A nanobody against an OmpA family protein from Synechococcus

A protein surface built from strands, loops and helix edges asks a binder to satisfy several kinds of chemistry at once. This site, on an OmpA family protein from an unclassified Synechococcus, mixes aliphatic side chains with aromatic, polar and charged ones, and any polar group buried there gives up its bonds to water. Nothing here was measured, and both the structures and the outcomes are computed predictions.

Target sequence: MPLFGSSGCCRSSSSKVRVYGILFAYDSDQIEAAAEPTLAEIAKLMRERTNLSILVVGHTDATGSFDYNLGLSRRRAEAVVNRLVQLGIEQRRLYPVGVGFSAPVASNTTEEGRAKNRRVELVDLAGGRIP

Starting nanobody sequence: QLQLVESGGGLVQAGGSMRLSCAASGTIIRYFVGWHRQAPGKQRELVARILATVTMYDDSVKGRFTISRDNTKNTVYLQMNSLKVEDTAVYYCAAKEINPGGSRGPPESYWGQGTQVTVSS

Backbone model:
């Protein structure tokens, strides 16, 4: 079953839709231990598929200013890139970007929704989808 | 140098639908692409943006407009439903390159020439 999402996020149906999600605590850009198995899985996949490049998209909840959150989301994306580089992935295959709170996946009016928005999504750059 | 050409604009009745296309001269995989609009006498405003499959919308169009992309055709679409007179504007496609290793160096913004959308009551 070649679904990216089986261990951490969304499912691919028939082609190459691949998304991984890594959650972050409030106001933090630190990678938590719970994310390490997902990052190891992504690194393993990237070693097996040498043509694979990954878009690393940082997000925040809507608490605080947009400019601050643009920076925080970028730092989250960079933290994930740095960890994948430590796992042996070439930096030139990793494309970090922060979008602040521009693309929520859940409501920012509840803590449950905000926790889901505090995330980094990793997407196959050639496939171009977040399921 | 990426070139962007918009098409699909025109005249439409309120409540109707229209799809805009933004054809790029090369691969758009490493770009986020968006639609902006400018109504007469107003500032240009972001309408929607897509980065890979991550979509972002202005609140005034959420639920009515859908942005999508086809990487094999290097084209981004804006499907506009339930159109209102206030959606009347020139719509511009714009793109910004994403670079590995961060924001250093110029990912330049690229803009199309615009396509007029007119919604009549």
């Amino acid at each position: 079953m070649p679904l990216f999402g089986s261990s951490g996020c969304c499912r691919s149906s028939s082609s190459k839709v691949r998304v991984y999600g890594i959650l972050f605590a409030y106001d933090s850009d630190q990678i938590e231990a719970a994310a390490e198995p997902t990052l190891a899985e992504i690194a393993k996949l990237m070693r097996e598929r040498t043509n694979l490049s990954i878009l690393v998209v940082g997000h925040t909840d809507a608490t605080g200013s947009f400019d601050y959150n643009l920076g925080l989301s970028r730092r989250r994306a960079e933290a994930v890139v740095n960890r994948l580089v430590q796992l042996g992935i070439e930096q030139r295959r990793l494309y970090p970007v922060g979008v602040g709170f521009s693309a929520p996946v859940a409501s920012n009016t509840t803590e449950e929704g905000r926790a889901k928005n505090r995330r980094v999504e990793l997407v196959d750059l050639a496939g171009g989808r977040i399921p | 140098q990426l070139q962007l050409v918009e098409s699909g604009g025109g005249l439409v009745q309120a409540g109707g639908s229209m799809r805009l296309s933004c054809a790029a001269s090369g691969t758009i995989i490493r770009y986020f692409v968006g639609w902006h609009r400018q109504a007469p006498g107003k500032q240009r405003e972001l309408v929607a943006r897509i980065l890979a499959t991550v979509t972002m919308y202005d609140d005034s169009v959420k639920g009515r407009f859908t942005i999508s992309r086809d990487n094999t055709k290097n084209t981004v679409y804006l499907q506009m439903n339930s159109l209102k007179v206030e959606d009347t504007a020139v719509y511009y496609c714009a793109a910004k390159e994403i670079n590995p290793g961060g924001s250093r160096g110029p990912p330049e913004s690229y803009w199309g020439q615009g396509t007029q959308v007119t919604v009549s009551s």

Numbering is sequential along each chain and follows no antibody scheme. Every swap was made in the binder and judged against the baseline, the best design up to that point.

In trial 1, when P100D was introduced into CDR3, the predicted complex was far weaker. Proline had rested against target R92 and Y95, whereas the aspartate variant could not be placed reliably. A carboxylate may have been too costly to bury there, despite the nearby arginine. The starting design remained the baseline.

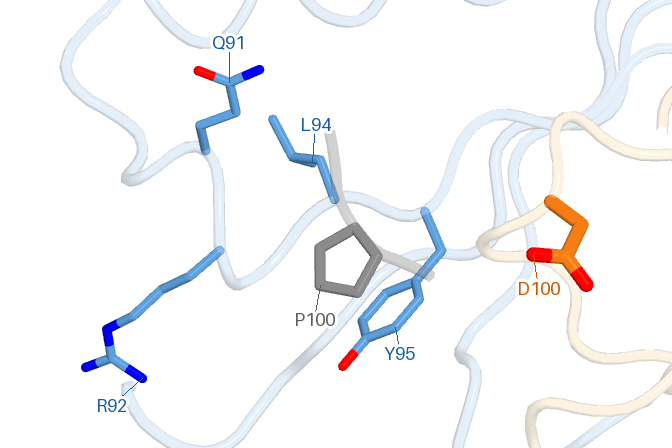
P100D laid onto the earlier pose near target R92 and Y95, with the old side chain gray, the new one orange and target residues blue. The close-ups each come from a single predicted structure, whose polar contacts are dashed; the text goes by what most predictions agree on, which may be fewer bonds.

Trial 2 swapped in F32W, and the nanobody ended up a far stronger binder in the prediction. Phenylalanine at this CDR1 position had made no consistent contact, but tryptophan reached target V99, probably because its larger ring spanned the gap. Binder I98 also gained target V97, while binder I29 lost target L125. The swap was carried forward.

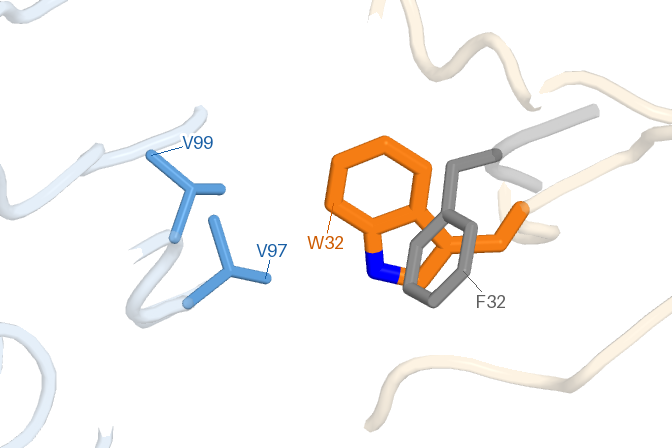
F32W with target V97 and V99.

With P100A and G101A introduced into CDR3 in trial 3, modelled binding improved. A100 kept the contacts with target R92 and Y95. A101 preserved glycine's backbone hydrogen bond to the backbone of target L94 and added packing against target Q91, L94 and P96. Its methyl group plausibly filled a small space, though this trial did not separate the swaps. Both entered the baseline.

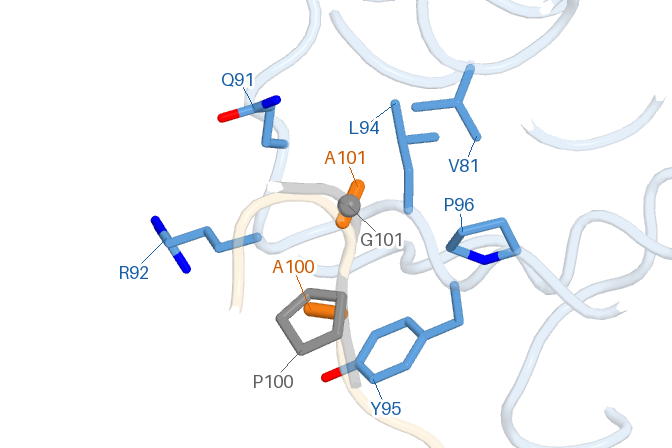
P100A and G101A with target Q91, R92, L94, Y95 and P96.

In trial 4, the computed call for A52L with A101I was a large loss. A52 in CDR2 had only grazed target L55 and V123, while A101 had fitted closely beside target L94. The variant had no dependable placement, so crowding by the larger side chains could only be suspected. Neither swap was kept.

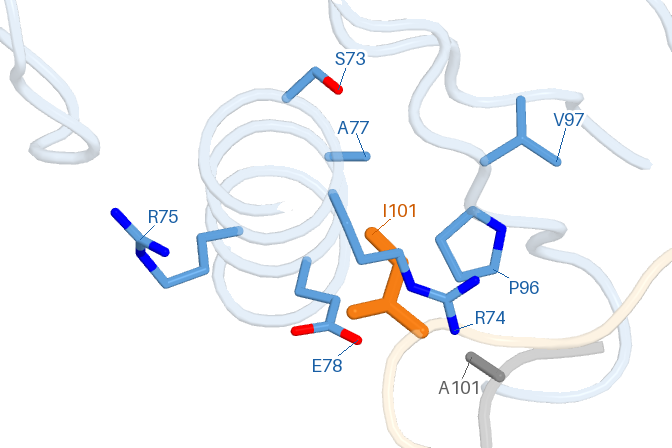
A101I laid onto the earlier pose, with target R74, A77, E78 and P96.

With R30L and A100Q in place in trial 5, the prediction was that the nanobody plausibly bound worse. L30 in CDR1 kept target Y95 and added L125, and Q100 added hydrogen bonds to target Y95 and the R92 backbone. Binder N71, in the framework, lost its hydrogen bond to the target A126 backbone. The new bonds may not have repaid the cost of stripping water from glutamine, and the baseline stood.

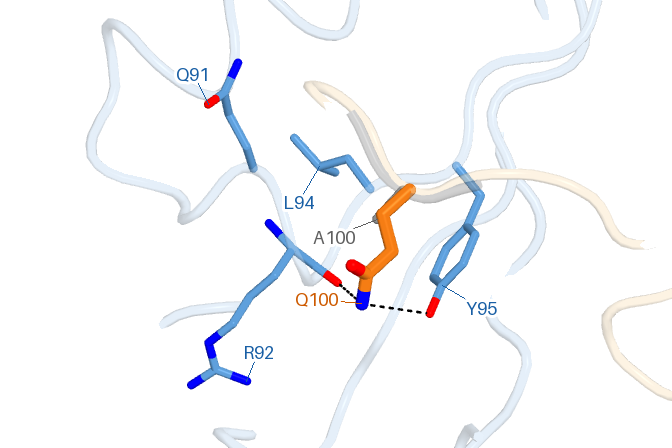
A100Q with target Q91, R92, L94 and Y95.

Edited by I98M and A101S in trial 6, the nanobody was expected to bind far less strongly. M98 in CDR3 stayed on target Y95 but exchanged V97 for L125. S101 held no lasting contact, giving up even the backbone hydrogen bond. Binder L51 also lost target V97, and binder A100 lost target R92, suggesting a wider loosening. The pair was dropped.

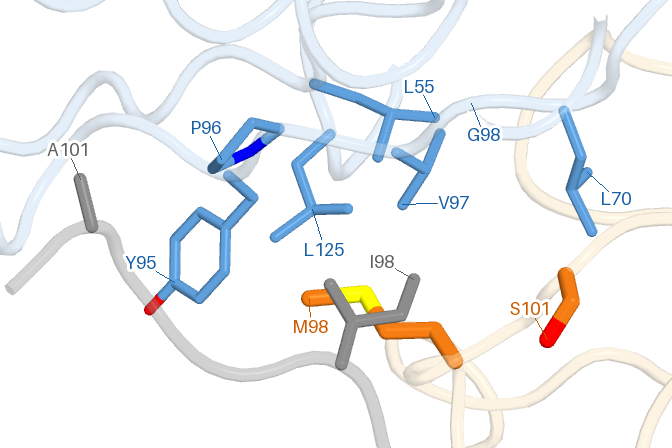
I98M and A101S with target Y95, P96, V97 and L125.

When I98L and A100V were introduced in trial 7, the modelled complex was weaker. Valine retained alanine's contacts with target R92 and Y95, but leucine touched only target Y95, where isoleucine had also reached V97. Moving the branch point of the side chain may have spoiled that fit, although valine could have contributed. The baseline was unchanged.

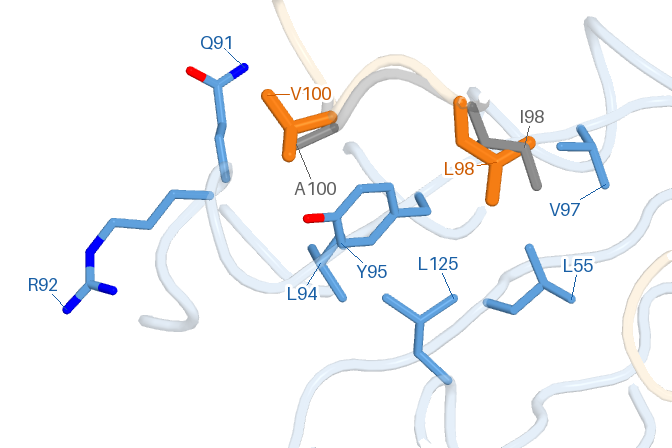
I98L and A100V with target R92, Y95 and V97.

Trial 8 swapped in M56D and A100P, giving a weaker predicted binder. Methionine in CDR2 had lain against target V99 and S102, whereas aspartate merely brushed S102. Proline kept alanine's partners, but binder I29 and N71 both lost target A126. A short, charged side chain seemed a poor cover for valine, and the variant was set aside.

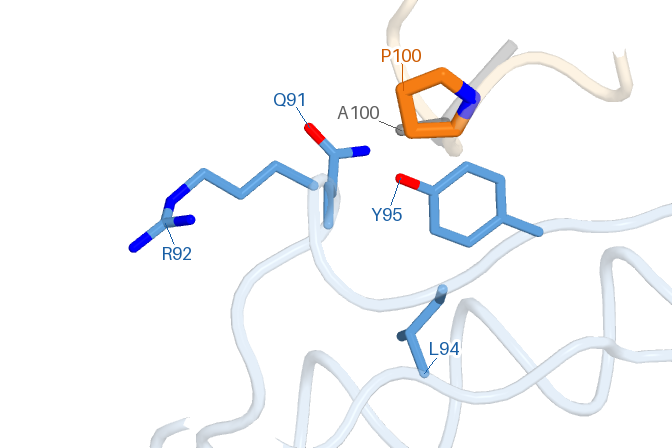
A100P with target Q91, R92, L94 and Y95.

Once L51W and A100L were introduced in trial 9, computed binding weakened sharply. L51 in CDR2 had nestled against target L55 and V97, and A100 against target R92 and Y95. No trustworthy arrangement emerged for the variant. Tryptophan may have been too bulky for the leucine's place, but its effect was not isolated. Neither swap was retained.

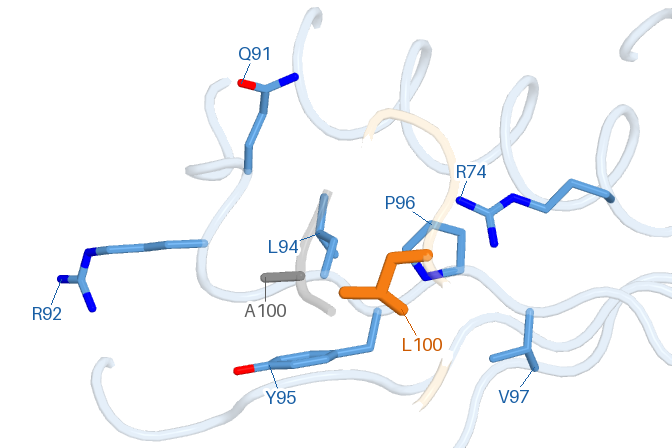
A100L laid onto the earlier pose, with target R92, L94 and Y95.

In trial 10, the predicted call for M56I with N99L was a gain. I56 covered target V99 and S102 as methionine had, and L99 in CDR3, like asparagine, only skimmed target Y95 and P96. Binder A101 lost its packing against target L94. The contacts did not explain the gain, though isoleucine has less flexibility to surrender than methionine. Both swaps joined the baseline.

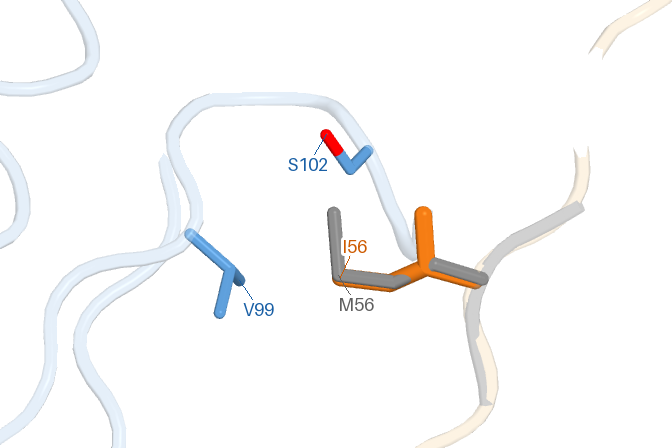
M56I with target V99 and S102.

Carrying I29N and L99G in trial 11, the modelled nanobody plausibly bound worse. I29 in CDR1 had contacted target L125 and A126, and asparagine kept only A126. Binder position 99 remained marginal. Lost hydrophobic contact was one likely cause and a looser glycine-containing loop another. The baseline held.

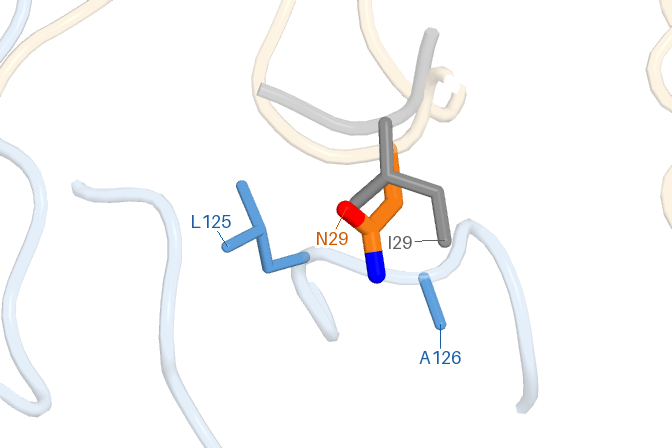
I29N with target L125 and A126.

Edited by A52M and T55F in trial 12, the nanobody was predicted to bind about as strongly as before. In CDR2, M52 turned glancing contacts with target L55 and L125 into packing, while F55 hardly met target S102 and A103. Binder N71 lost its hydrogen bond to target A126, perhaps offsetting any benefit. The swaps were not adopted.

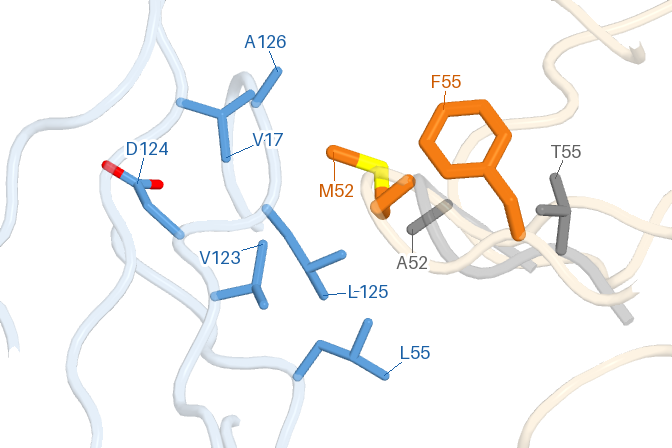
A52M and T55F with target L55, V123, L125 and A126.

When I98L and A100Y were introduced in trial 13, the computed complex was weaker. Tyrosine kept the contacts with target R92 and Y95. Leucine again failed to reach target V97, and binder L51 lost it too. The repetition pointed toward a preference for isoleucine at binder position 98, although I98L was never tested alone. The baseline stayed.

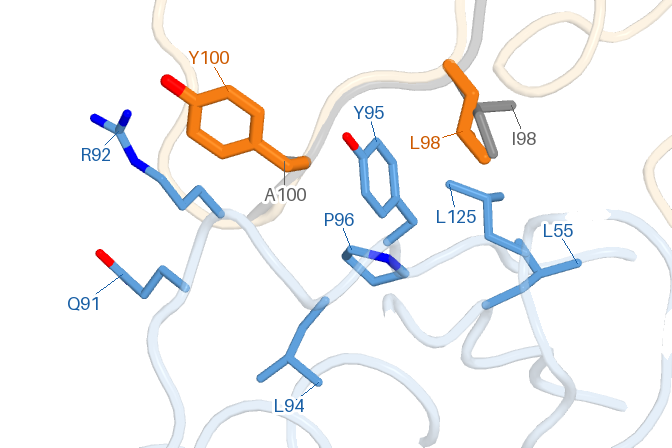
I98L and A100Y with target L55, R92, Y95 and L125.

Trial 14 swapped in R30Y and A100M, and the result was a far weaker binder by prediction. Y30 touched target Y95 and L125, as arginine did in this baseline, but M100 lost target R92 and the nanobody shifted on the surface. The two new side chains may have fitted poorly together around target Y95. Both were discarded.

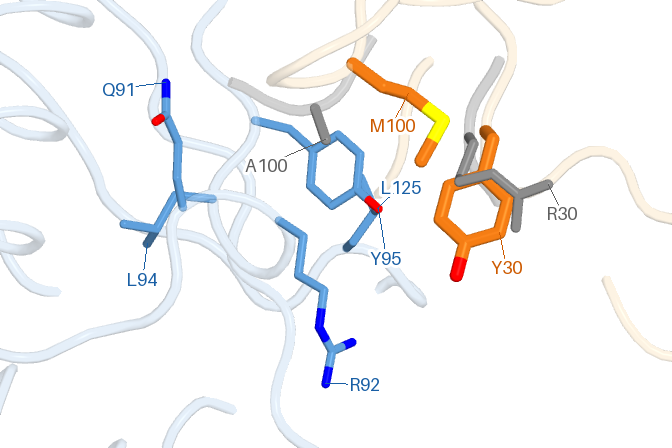
R30Y and A100M with target R92, Y95 and L125.

With A100P introduced alone in trial 15, predicted binding stayed about the same. Proline and alanine both lay against target R92 and Y95, and the baseline kept alanine. Their equivalence suggested that G101A had driven the gain in trial 3 and M56D the loss in trial 8, although the surrounding sequences differed.

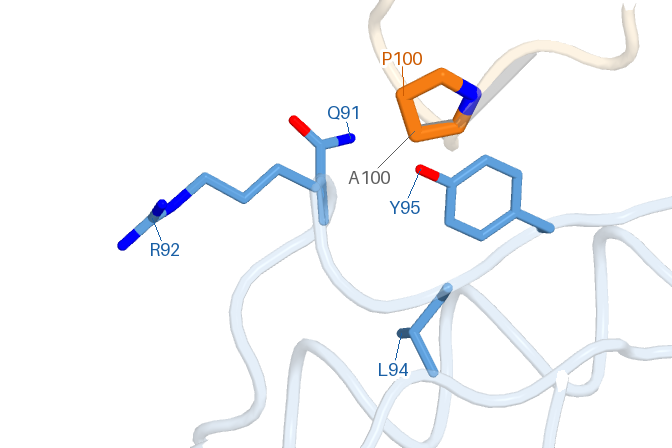
A100P beside target R92 and Y95.

In trial 16, the computed call for L99D was essentially no change. Aspartate, like leucine, made only fleeting contact with target Y95 and P96, and binder A101 regained its packing against target L94. Such tolerance implied a largely exposed side chain, making M56I and I29N the likelier causes in trials 10 and 11. Leucine was retained.

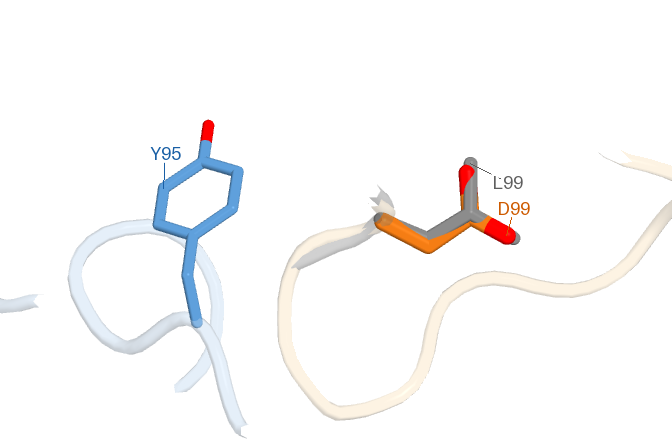
L99D with target Y95.

With R30D and L51W in place in trial 17, the nanobody plausibly bound far worse, as modelled. R30 had leaned on target Y95 and L125, and L51 on target L55 and V97. As with the earlier L51W variant, no reliable placement was found. Tryptophan's bulk was again suspect, but so were aspartate's short reach and reversed charge. The baseline stood.

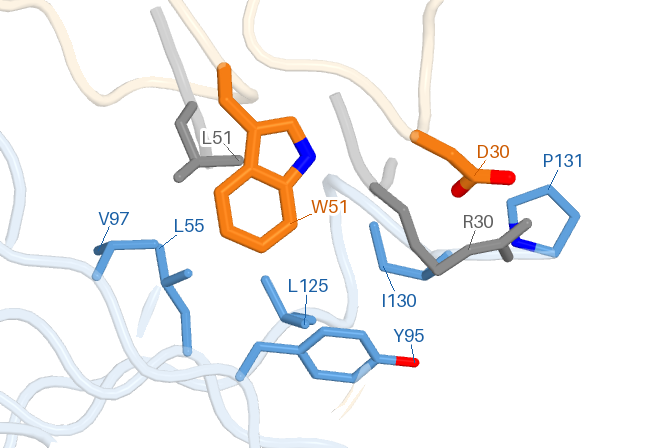
R30D and L51W with target L55, Y95, V97 and L125.

Edited by A100V and G102V in trial 18, the nanobody was expected to bind much less strongly. It adopted a different pose, in which V100 left target R92 and Y95 to graze V19 and V123, and binder position 102 moved from the fringe of target Q91 to that of V105. A100V had caused no such move in trial 7, so CDR3 may have depended on glycine's small size or backbone freedom. Neither swap was kept.

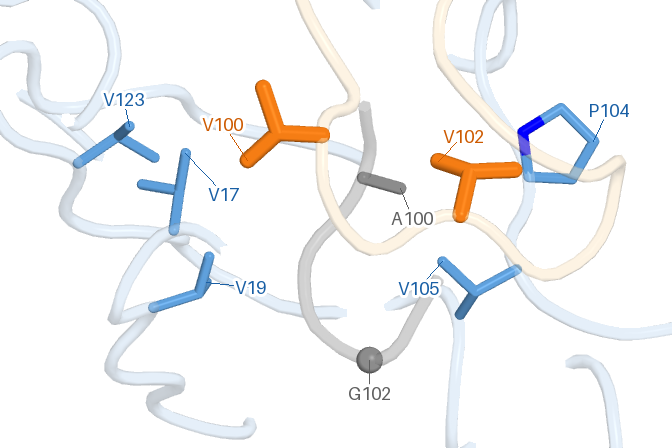
A100V and G102V with the old binder laid onto the new pose, near target V19, V105 and V123.

The best design overall was the baseline from trial 10. It carried F32W, M56I, N99L, P100A and G101A, had a confidently modelled interface, and was predicted to bind far better than the start.

Final nanobody sequence: QLQLVESGGGLVQAGGSMRLSCAASGTIIRYWVGWHRQAPGKQRELVARILATVTIYDDSVKGRFTISRDNTKNTVYLQMNSLKVEDTAVYYCAAKEILAAGSRGPPESYWGQGTQVTVSS

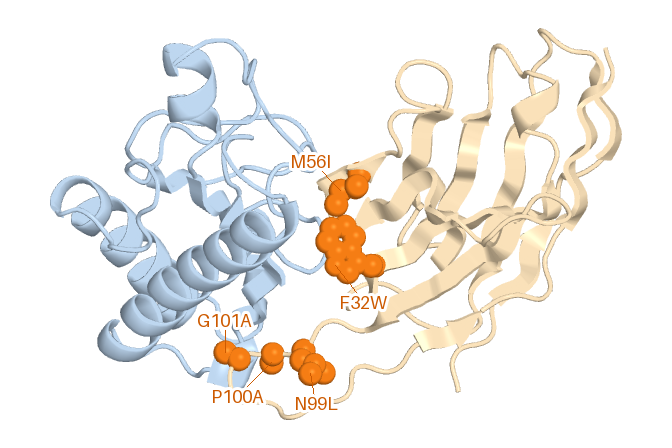
The whole final complex, with the target pale blue, the binder pale orange and the side chains that differ from the start as orange spheres.

For this target, the predictions favored closely fitted hydrophobic side chains. The clearest preference was for binder W32 against target V99, with binder I56 alongside. Binder L51 covered target L55 and V97, binder I98 bridged target Y95 and V97, and binder I29 and R30 together spanned target Y95, L125 and A126. In CDR3, alanine or proline suited position 100, while alanine at 101 combined packing with a backbone hydrogen bond to target L94. Binder N71 supplied a hydrogen bond to target A126, and binder position 99 accepted either leucine or aspartate.

The predictions disfavored aspartate at binder position 100 and probably at 56. On the less direct evidence of paired swaps, they also argued against tryptophan at 51, larger or polar residues at 101, and replacing binder I29, R30, I98 or G102. Added bulk or extra hydrogen bonds were not enough in themselves, and the favored designs kept their hold on the target strand from L94 to V97.